An isoleucine on one of the target's helices, with a glutamate and a lysine close by, is the landmark of this site: a greasy side chain among charges. The target is protein ArsC from the DPANN group, possibly a single domain of it, and the binder is a 65-residue helical minibinder. All structures and binding effects here are computational estimates that only experiments could confirm.

Target sequence: MNILFVCKYNRFRSRVAEAYFNQINTKKNIKAFSRGVIRGDYPLNRTEVAISKKCGLDISGKPKGLEIELLKKIDLIVIVADNVPKEVFYTTFKGRIIHWRIRDIEHGDGKDLIERKVKRIMAKVRKLLKILDKESFIRKIQFQKKKAREDHLNRRK

Starting binder: MKERERERDEKMLNRFFAAAWEFLERGDFKKAEEVRKRFKKRARDEEVLKFGELVFNALIKFYSQ

A model of the two together, with the target as the first chain:
């Protein structure tokens, strides 16, 4: 099972979610990735990196944009952003979408606000992992993707 | 060669998404549509073109509500 965490730029929100998921996930059959709808290809904000590291997370590295071949392998998209509408994925992705409406860091936001957002994302990841402990939920996601693919193929006939 | 074309078009799409989305956030639908048309004219990988058009249309529709 493959999970994609998405925000607008892949510079903070989705990277925090991926990093924490990979840190605490114990299920070998579940893999997580992160992307931005746009590749935010400029230096990461040093304060965001430092605060994430204070919370035990390494979010360093180059931002990545959406990749068509990766999307084909994804079972679950988790949007970690208030400024990425689910509609972006309605016609491009047939799996399940979860939406965490988390506002991006803005110019002038203090360290305390950044830390609270990191911890809020971490809490949502913990709740997601509890839900993923239920085999019925995993099977439901995989069934929805399989059914959507079958319905798509039948319409081509 | 197709993988180089795919990678080239995906990089181009990324830049065009950034420009069009900024225009849409400012309410400049005319310029966002110009960006979409320019992408459509230049993209060569059929799958990247199709993906890009679907995302552009979804964004434009979302901001025009």
């Amino acid at each position: 099972m493959n999970i994609l965490f998405v925000c607008k730029y892949n510079r903070f929100r989705s990277r925090v979610a991926e990093a924490y998921f990979n840190q605490i996930n114990t299920k070998k059959n579940i893999k997580a990735f992160s992307r931005g709808v746009i590749r935010g290809d400029y230096p990461l904000n040093r304060t965001e990196v430092a605060i994430s590291k204070k919370c035990g997370l390494d979010i360093s590295g180059k931002p990545k944009g959406l990749e068509i071949e990766l999307l084909k392998k994804i079972d679950l998209i988790v949007i970690v952003a208030d400024n990425v509408p689910k509609e972006v994925f309605y016609t491009t992705f047939k799996g399940r979408i979860i939406h965490w409406r988390i506002r991006d860091i803005e110019h002038g936001d203090g360290k305390d606000l950044i830390e609270r957002k990191v911890k809020r994302i971490m809490a949502k990841v913990r709740k997601l992992l509890k839900i993923l402990d239920k085999e019925s939920f995993i099977r439901k996601i995989q069934f929805q993707k399989k059914k959507a693919r079958e319905d798509h193929l039948n319409r081509r006939k | 060669m197709k993988e180089r074309e795919r990678e080239r078009d995906e990089k181009m799409l990324n830049r065009f998404f950034a420009a069009a989305w900024e225009f849409l956030e400012r309410g400049d639908f005319k310029k966002a549509e110009e960006v979409r048309k320019r992408f459509k004219k230049r993209a060569r990988d059929e799958e990247v073109l199709k993906f890009g058009e679907l995302v552009f249309n979804a964004l434009i529709k979302f901001y025009s509500q």

That isoleucine is the target's I68, and its charged neighbors are E69 and K72. The binder's third helix runs from there past the target's T92, V88 and P85, while its first helix reaches a loop carrying V37, I38 and R39. Each mutant is built on the current lead, initially the starting binder, and compared with it.

## Mutant 1

With A18K, E47K and L59Q, the binder likely ranks far below the current lead. No reliable complex emerges, so only the old contacts offer clues. The binder's A18 and L59 meet nonpolar target residues (I38, and P85 with V88), plausibly poor company for polar side chains. E47K also turns the partner of the target's K72 into a like charge.

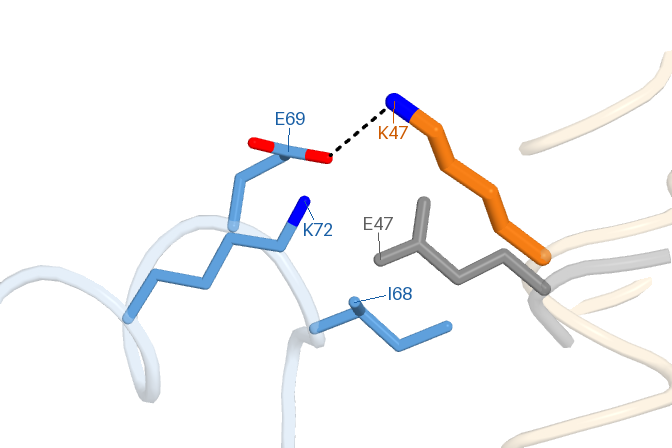
E47K beside the target's I68, E69 and K72, with the old side chain in gray, the new one in orange and target residues in blue. Throughout, dashed lines are the polar contacts of just the one model drawn; some don't hold up in repeat predictions, and the text doesn't count them.

## Mutant 2

What is modeled here is E25L, E47Q and F51Y, and the combination appears to impair binding severely. The binder's placement is uncertain. The first two replacements remove the charges that pair with the target's K8 and K72. The third may push a hydroxyl into the largely nonpolar patch formed by the target's L66, I68, L71 and T92.

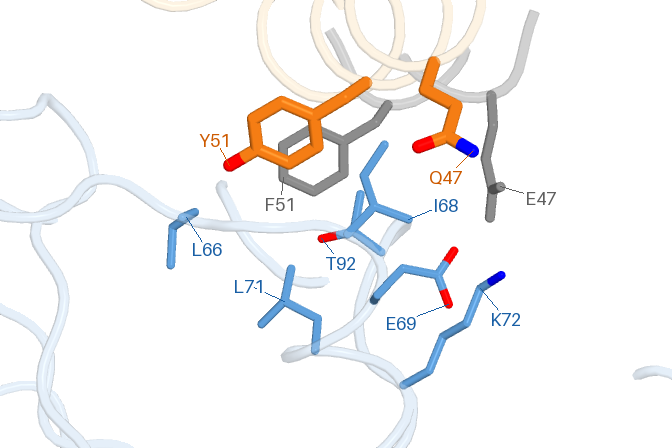
F51Y and E47Q near the target's L66, I68, E69, L71, K72 and T92.

## Mutant 3

Carrying N14D and E47L, the binder is predicted to bind worse than the current lead. D14 keeps the asparagine's contacts with the target's I38 and R39 and adds a salt bridge to R39. L47, however, gives up the bridge to the target's K72 and only grazes I68. That loss may outweigh the new ion pair.

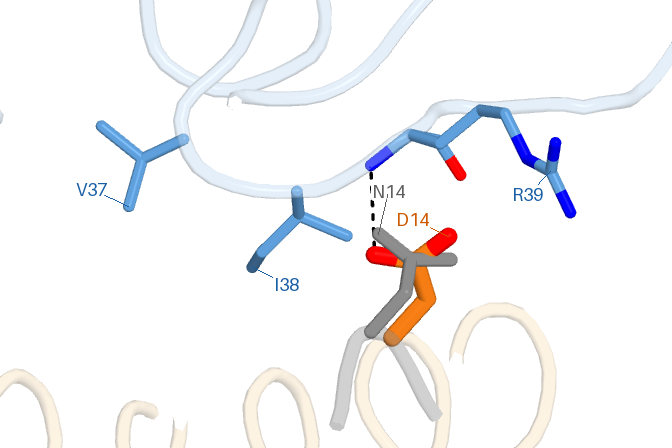
N14D beside the target's V37, I38 and R39.

## Mutant 4

Grafting E47Y, F51I and F62Y onto the current lead is expected to loosen its grip. The model settles on no dependable arrangement. Tyrosine cannot replace the charge of E47, and isoleucine may fit the target's L66 and L71 less well than phenylalanine. The effect of F62Y, at the target's P85, cannot be separated out.

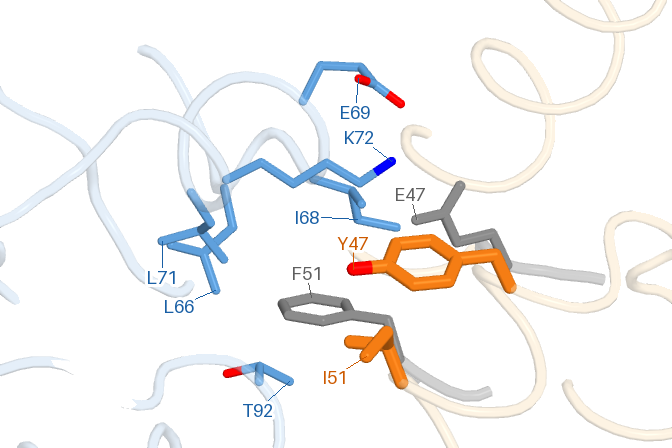
F51I and E47Y near the target's L66, I68, E69, L71, K72 and T92.

## Mutant 5

With E10D, E47T and L54M, the binder likely ranks below the current lead. The shorter D10 trades a hydrogen bond to the target's I68 backbone for a salt bridge with R39. T47 loses the pairing with the target's K72 and most of its hold on I68, while M54 rests on T91 and T92 as leucine did. Weaker anchoring around I68 is a plausible cause.

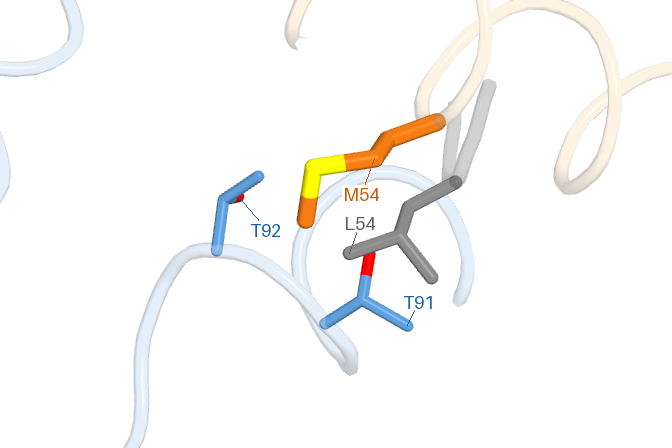
L54M beside the target's T91 and T92.

## Mutant 6

Modeled together, F17Y and L59K appear to impair binding badly. There is no trustworthy structure to inspect. The binder's F17 only brushes the target's V37 and I38, whereas L59 lies against P85 and V88, where a lysine could be costly because it brings charge to a nonpolar surface.

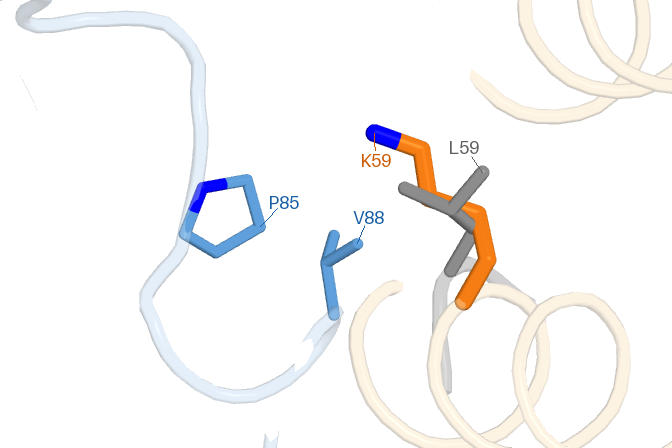
L59K beside the target's P85 and V88.

## Mutant 7

Carrying W21Y, F23Y and F62Y, the binder is predicted to bind better, and it becomes the current lead. Y21 gives up the tryptophan's contact with the target's V84 but still lies against K8, V37 and I38, and it gains a hydrogen bond to the N83 backbone. The binder's F17 also settles onto the target's V37.

Y62 stays on the target's P85, and position 23 makes no lasting target contact before or after. The new hydrogen bond is an appealing explanation, though all three replacements arrive together.

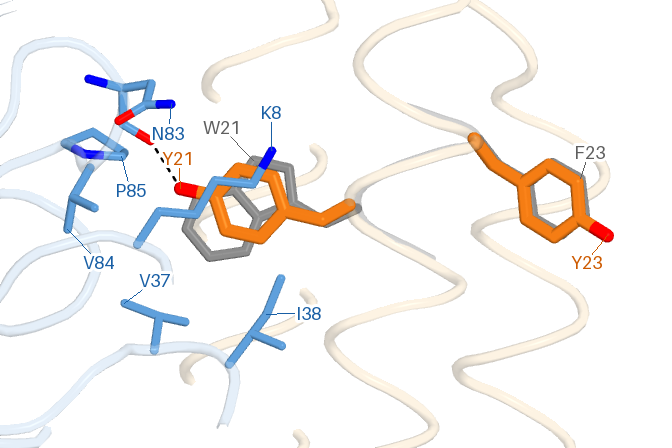
W21Y and F23Y, with the target's K8, V37, I38, N83, V84 and P85.

## Mutant 8

Grafting V35A, A43M and L54A onto the current lead greatly improves its predicted grip, so all three carry forward. Binder positions 35 and 43 stay clear of the target. A54 keeps the leucine's contact with the target's T91 but lets go of T92.

Further along the helix, the binder's A58 now meets the target's V88 as L59 leaves it, and Y62 reaches N83 and hydrogen-bonds to the D82 backbone. Less bulk at 54 may let the helix seat differently, although the two other replacements could also contribute.

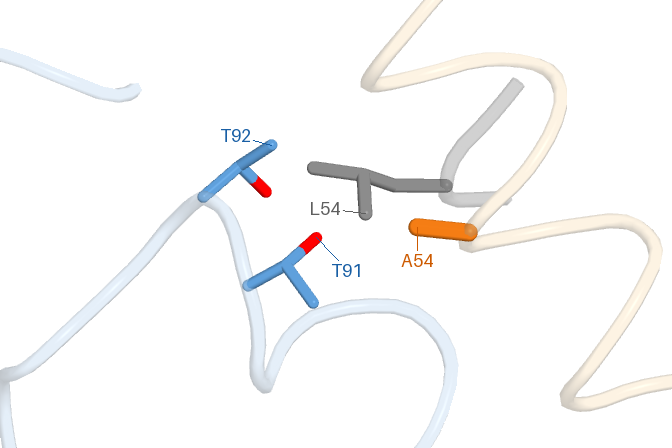
L54A beside the target's T91 and T92.

## Mutant 9

With R6Q, Y21V and E47D, the binder likely ranks far below the current lead. Q6 and D47 lose the salt bridges to the target's E69 and K72, suggesting that both charge and reach matter there. V21 retains only the target's I38, losing K8, V37 and the N83 hydrogen bond. The binder's E10, F17 and A18 lose contacts too, and a new hydrogen bond from its Y63 to the target's K8 apparently cannot compensate.

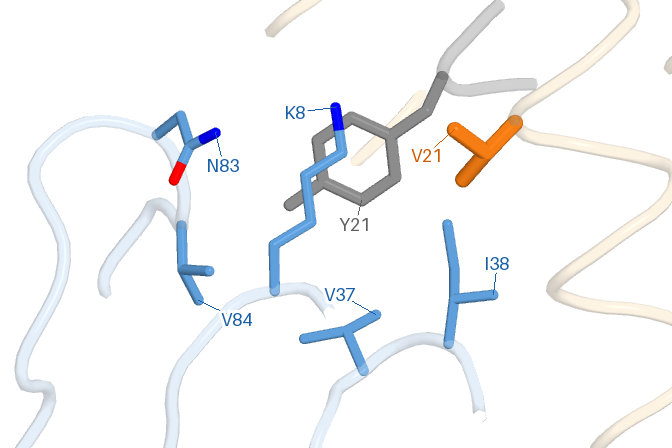
Y21V near the target's K8, V37, I38, N83 and V84.

## Mutant 10

This model combines A18P and Y21F, which appear to impair binding sharply. Both residues keep their packing partners, but phenylalanine has no hydroxyl to offer the target's N83 backbone. The binder's F17 slips off V37, and its Y62 leaves D82 and N83. Proline tends to distort a helix, so the damage cannot be pinned on the missing hydroxyl alone.

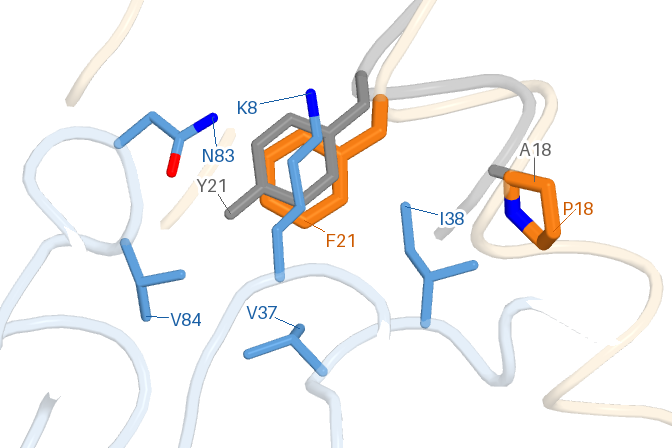
Y21F and A18P near the target's K8, V37, I38, N83 and V84.

## Mutant 11

Carrying F17L, A18E and Y21K, the binder is predicted to bind far worse than the current lead. L17 and E18 merely skim the target's V37 and I38. K21 finds a hydrogen bond to the target's Y9 but abandons V37 and N83, and the binder's Y62 loses its bond to D82. The nonpolar part of the target's loop seems poorly served by charged side chains.

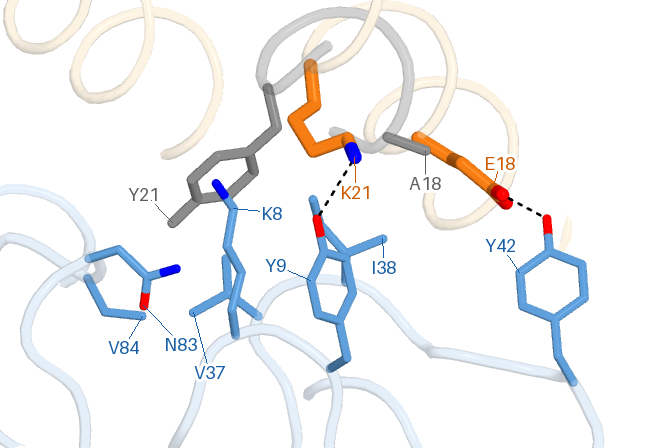
Y21K and A18E near the target's K8, Y9, V37, I38 and N83.

## Mutant 12

Grafting E10L, F17L and E25I onto the current lead is expected to loosen its grip considerably. L10 cannot hydrogen-bond to the target's I68 backbone, I25 cannot form a salt bridge with K8, and L17 again falls short of V37. Extra hydrophobicity seems no substitute for well-placed polar contacts.

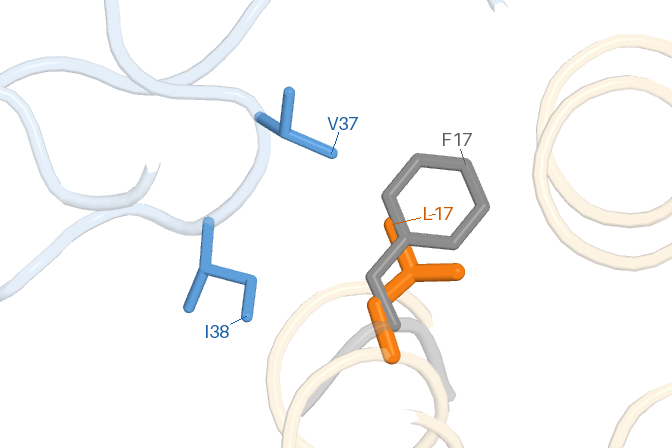
F17L beside the target's V37 and I38.

## Mutant 13

With A18V and F51L, the binder likely ranks above the current lead, and it takes over that role. V18 sits on the target's I38 as alanine did, and L51 keeps the phenylalanine's partners, L66, I68, L71 and T92. Nearby, the binder's R6 gains contact with I68 and its K50 with T92, while its V48 leaves I68. With the replaced residues' partners unchanged, a subtly better fit is possible, but the contacts do not settle why.

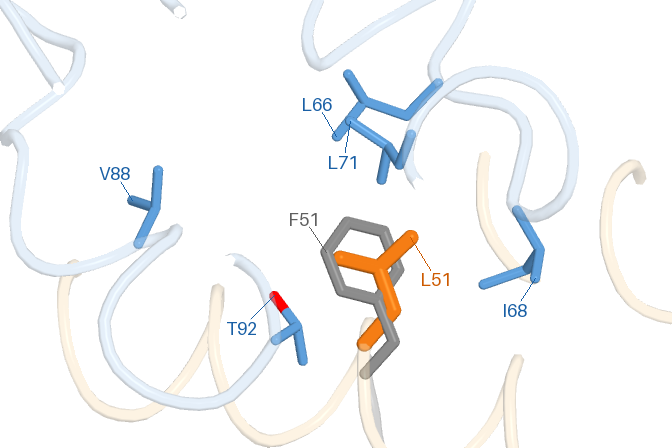
F51L among the target's L66, I68, L71, V88 and T92.

## Mutant 14

Here the model tests L51I, V55A and Y62E, and they appear to impair binding. I51 holds the target's I68 and T92 but loses L66 and L71, perhaps because isoleucine branches closer to the backbone than leucine. A55 still reaches the target's V88. E62 loses the tyrosine's hydrogen bond and packing, and sits near the target's D82, a like charge.

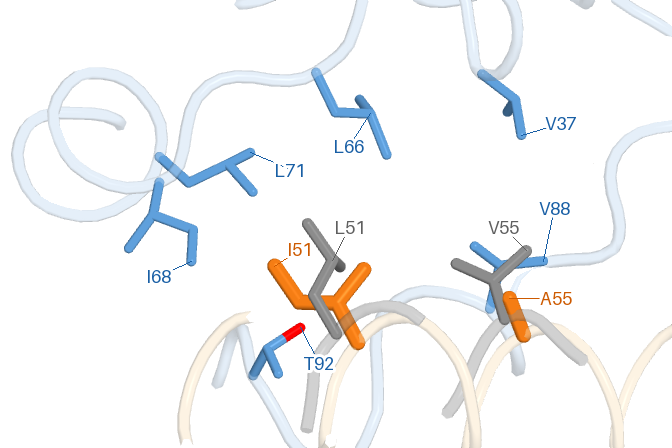
L51I and V55A near the target's L66, I68, L71, V88 and T92.

## Mutant 15

Carrying R6Y, A54P and V55I, the binder is predicted to bind far worse than the current lead. Y6 loses the arginine's salt bridge to the target's E69 and its contact with I68, and the binder's E10 and E47 also come away from I68. I55 stays on the target's V88. P54 presses on T91 where alanine sat only lightly, but it may kink the third helix.

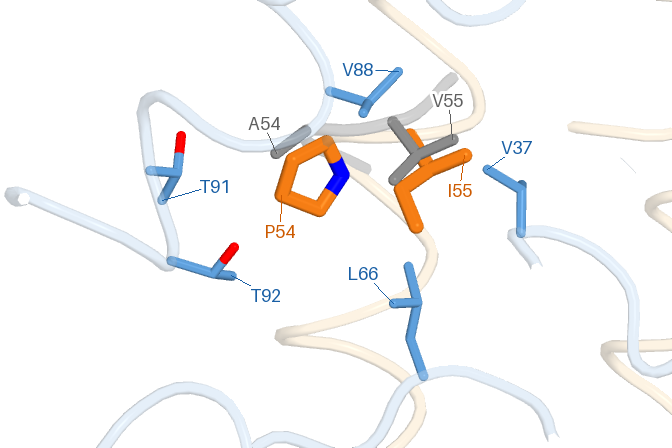
A54P and V55I near the target's V88, T91 and T92.

## Mutant 16

Grafting K50R, A54I and L59H onto the current lead greatly loosens its predicted grip. The complex is too uncertain to read. Isoleucine restores bulk at 54, and histidine brings polarity toward the target's P85. Either could be responsible, as could the arginine that replaces the lysine resting on the target's T92.

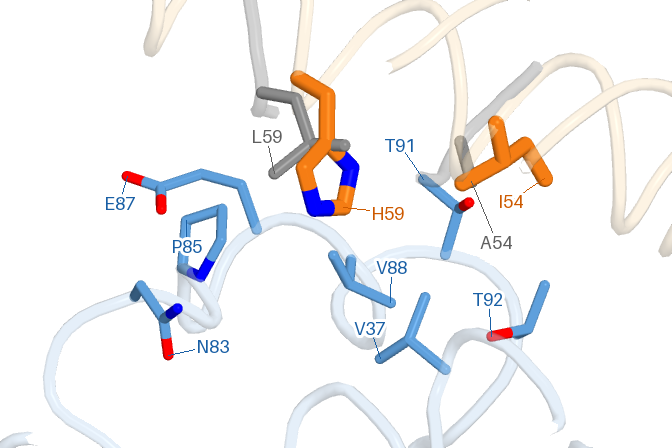
L59H and A54I near the target's N83, P85, E87, V88, T91 and T92.

## Mutant 17

With E25W, K50L and A54W, the binder likely ranks far below the current lead. W25 and L50 lose touch with the target, giving up the K8 salt bridge and the T92 contact. W54 does lean on the target's T91, but a large ring there evidently cannot rescue the design.

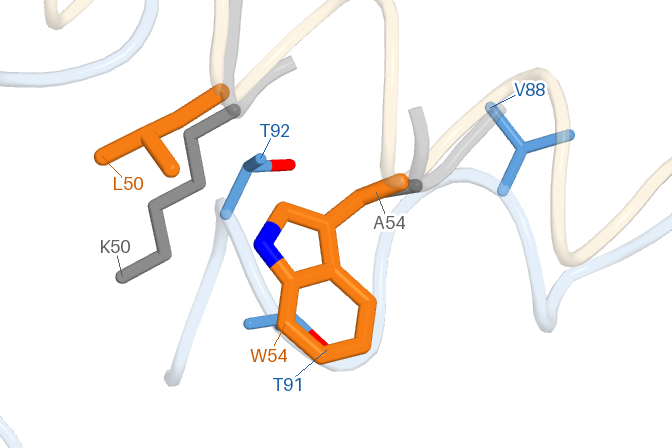
A54W and K50L near the target's V88, T91 and T92.

## What this target wants

The best design is mutant 13, which carries A18V, W21Y, F23Y, V35A, A43M, F51L, L54A and F62Y. It is predicted to bind far better than the start, with a confidently modeled interface.

Final binder: MKERERERDEKMLNRFFVAAYEYLERGDFKKAEEARKRFKKRMRDEEVLKLGEAVFNALIKYYSQ

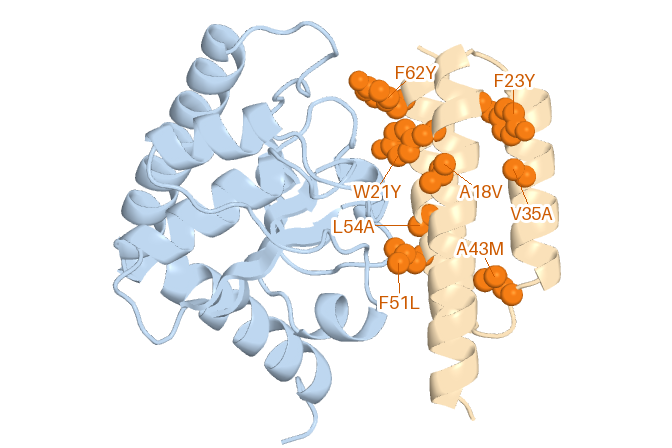
The final complex, with the target in pale blue, the binder in pale orange and side chains that differ from the start as orange spheres.

The predictions favor a nonpolar core on the binder: L51 against the target's L66, I68 and L71, F17 and V18 against V37 and I38, V55 and A58 against V88, and L59 against P85. Alanine is favored at binder position 54. Tyrosines at 21 and 62 combine packing with hydrogen bonds to the target's N83 and D82 backbones.

Around that core, the models favor keeping the binder's R6, E25 and E47 paired with the target's E69, K8 and K72, and its E10 and N14 bonded to the I68 and R39 backbones. Every mutant that replaces E47 fares worse, though none changes it alone.

The predictions argue against charged or polar side chains at binder positions 18 and 59, bulk at 54, isoleucine at 51, proline inside the helices, and trading salt bridges for greasy residues. Because every mutant combines replacements, these preferences remain inferences.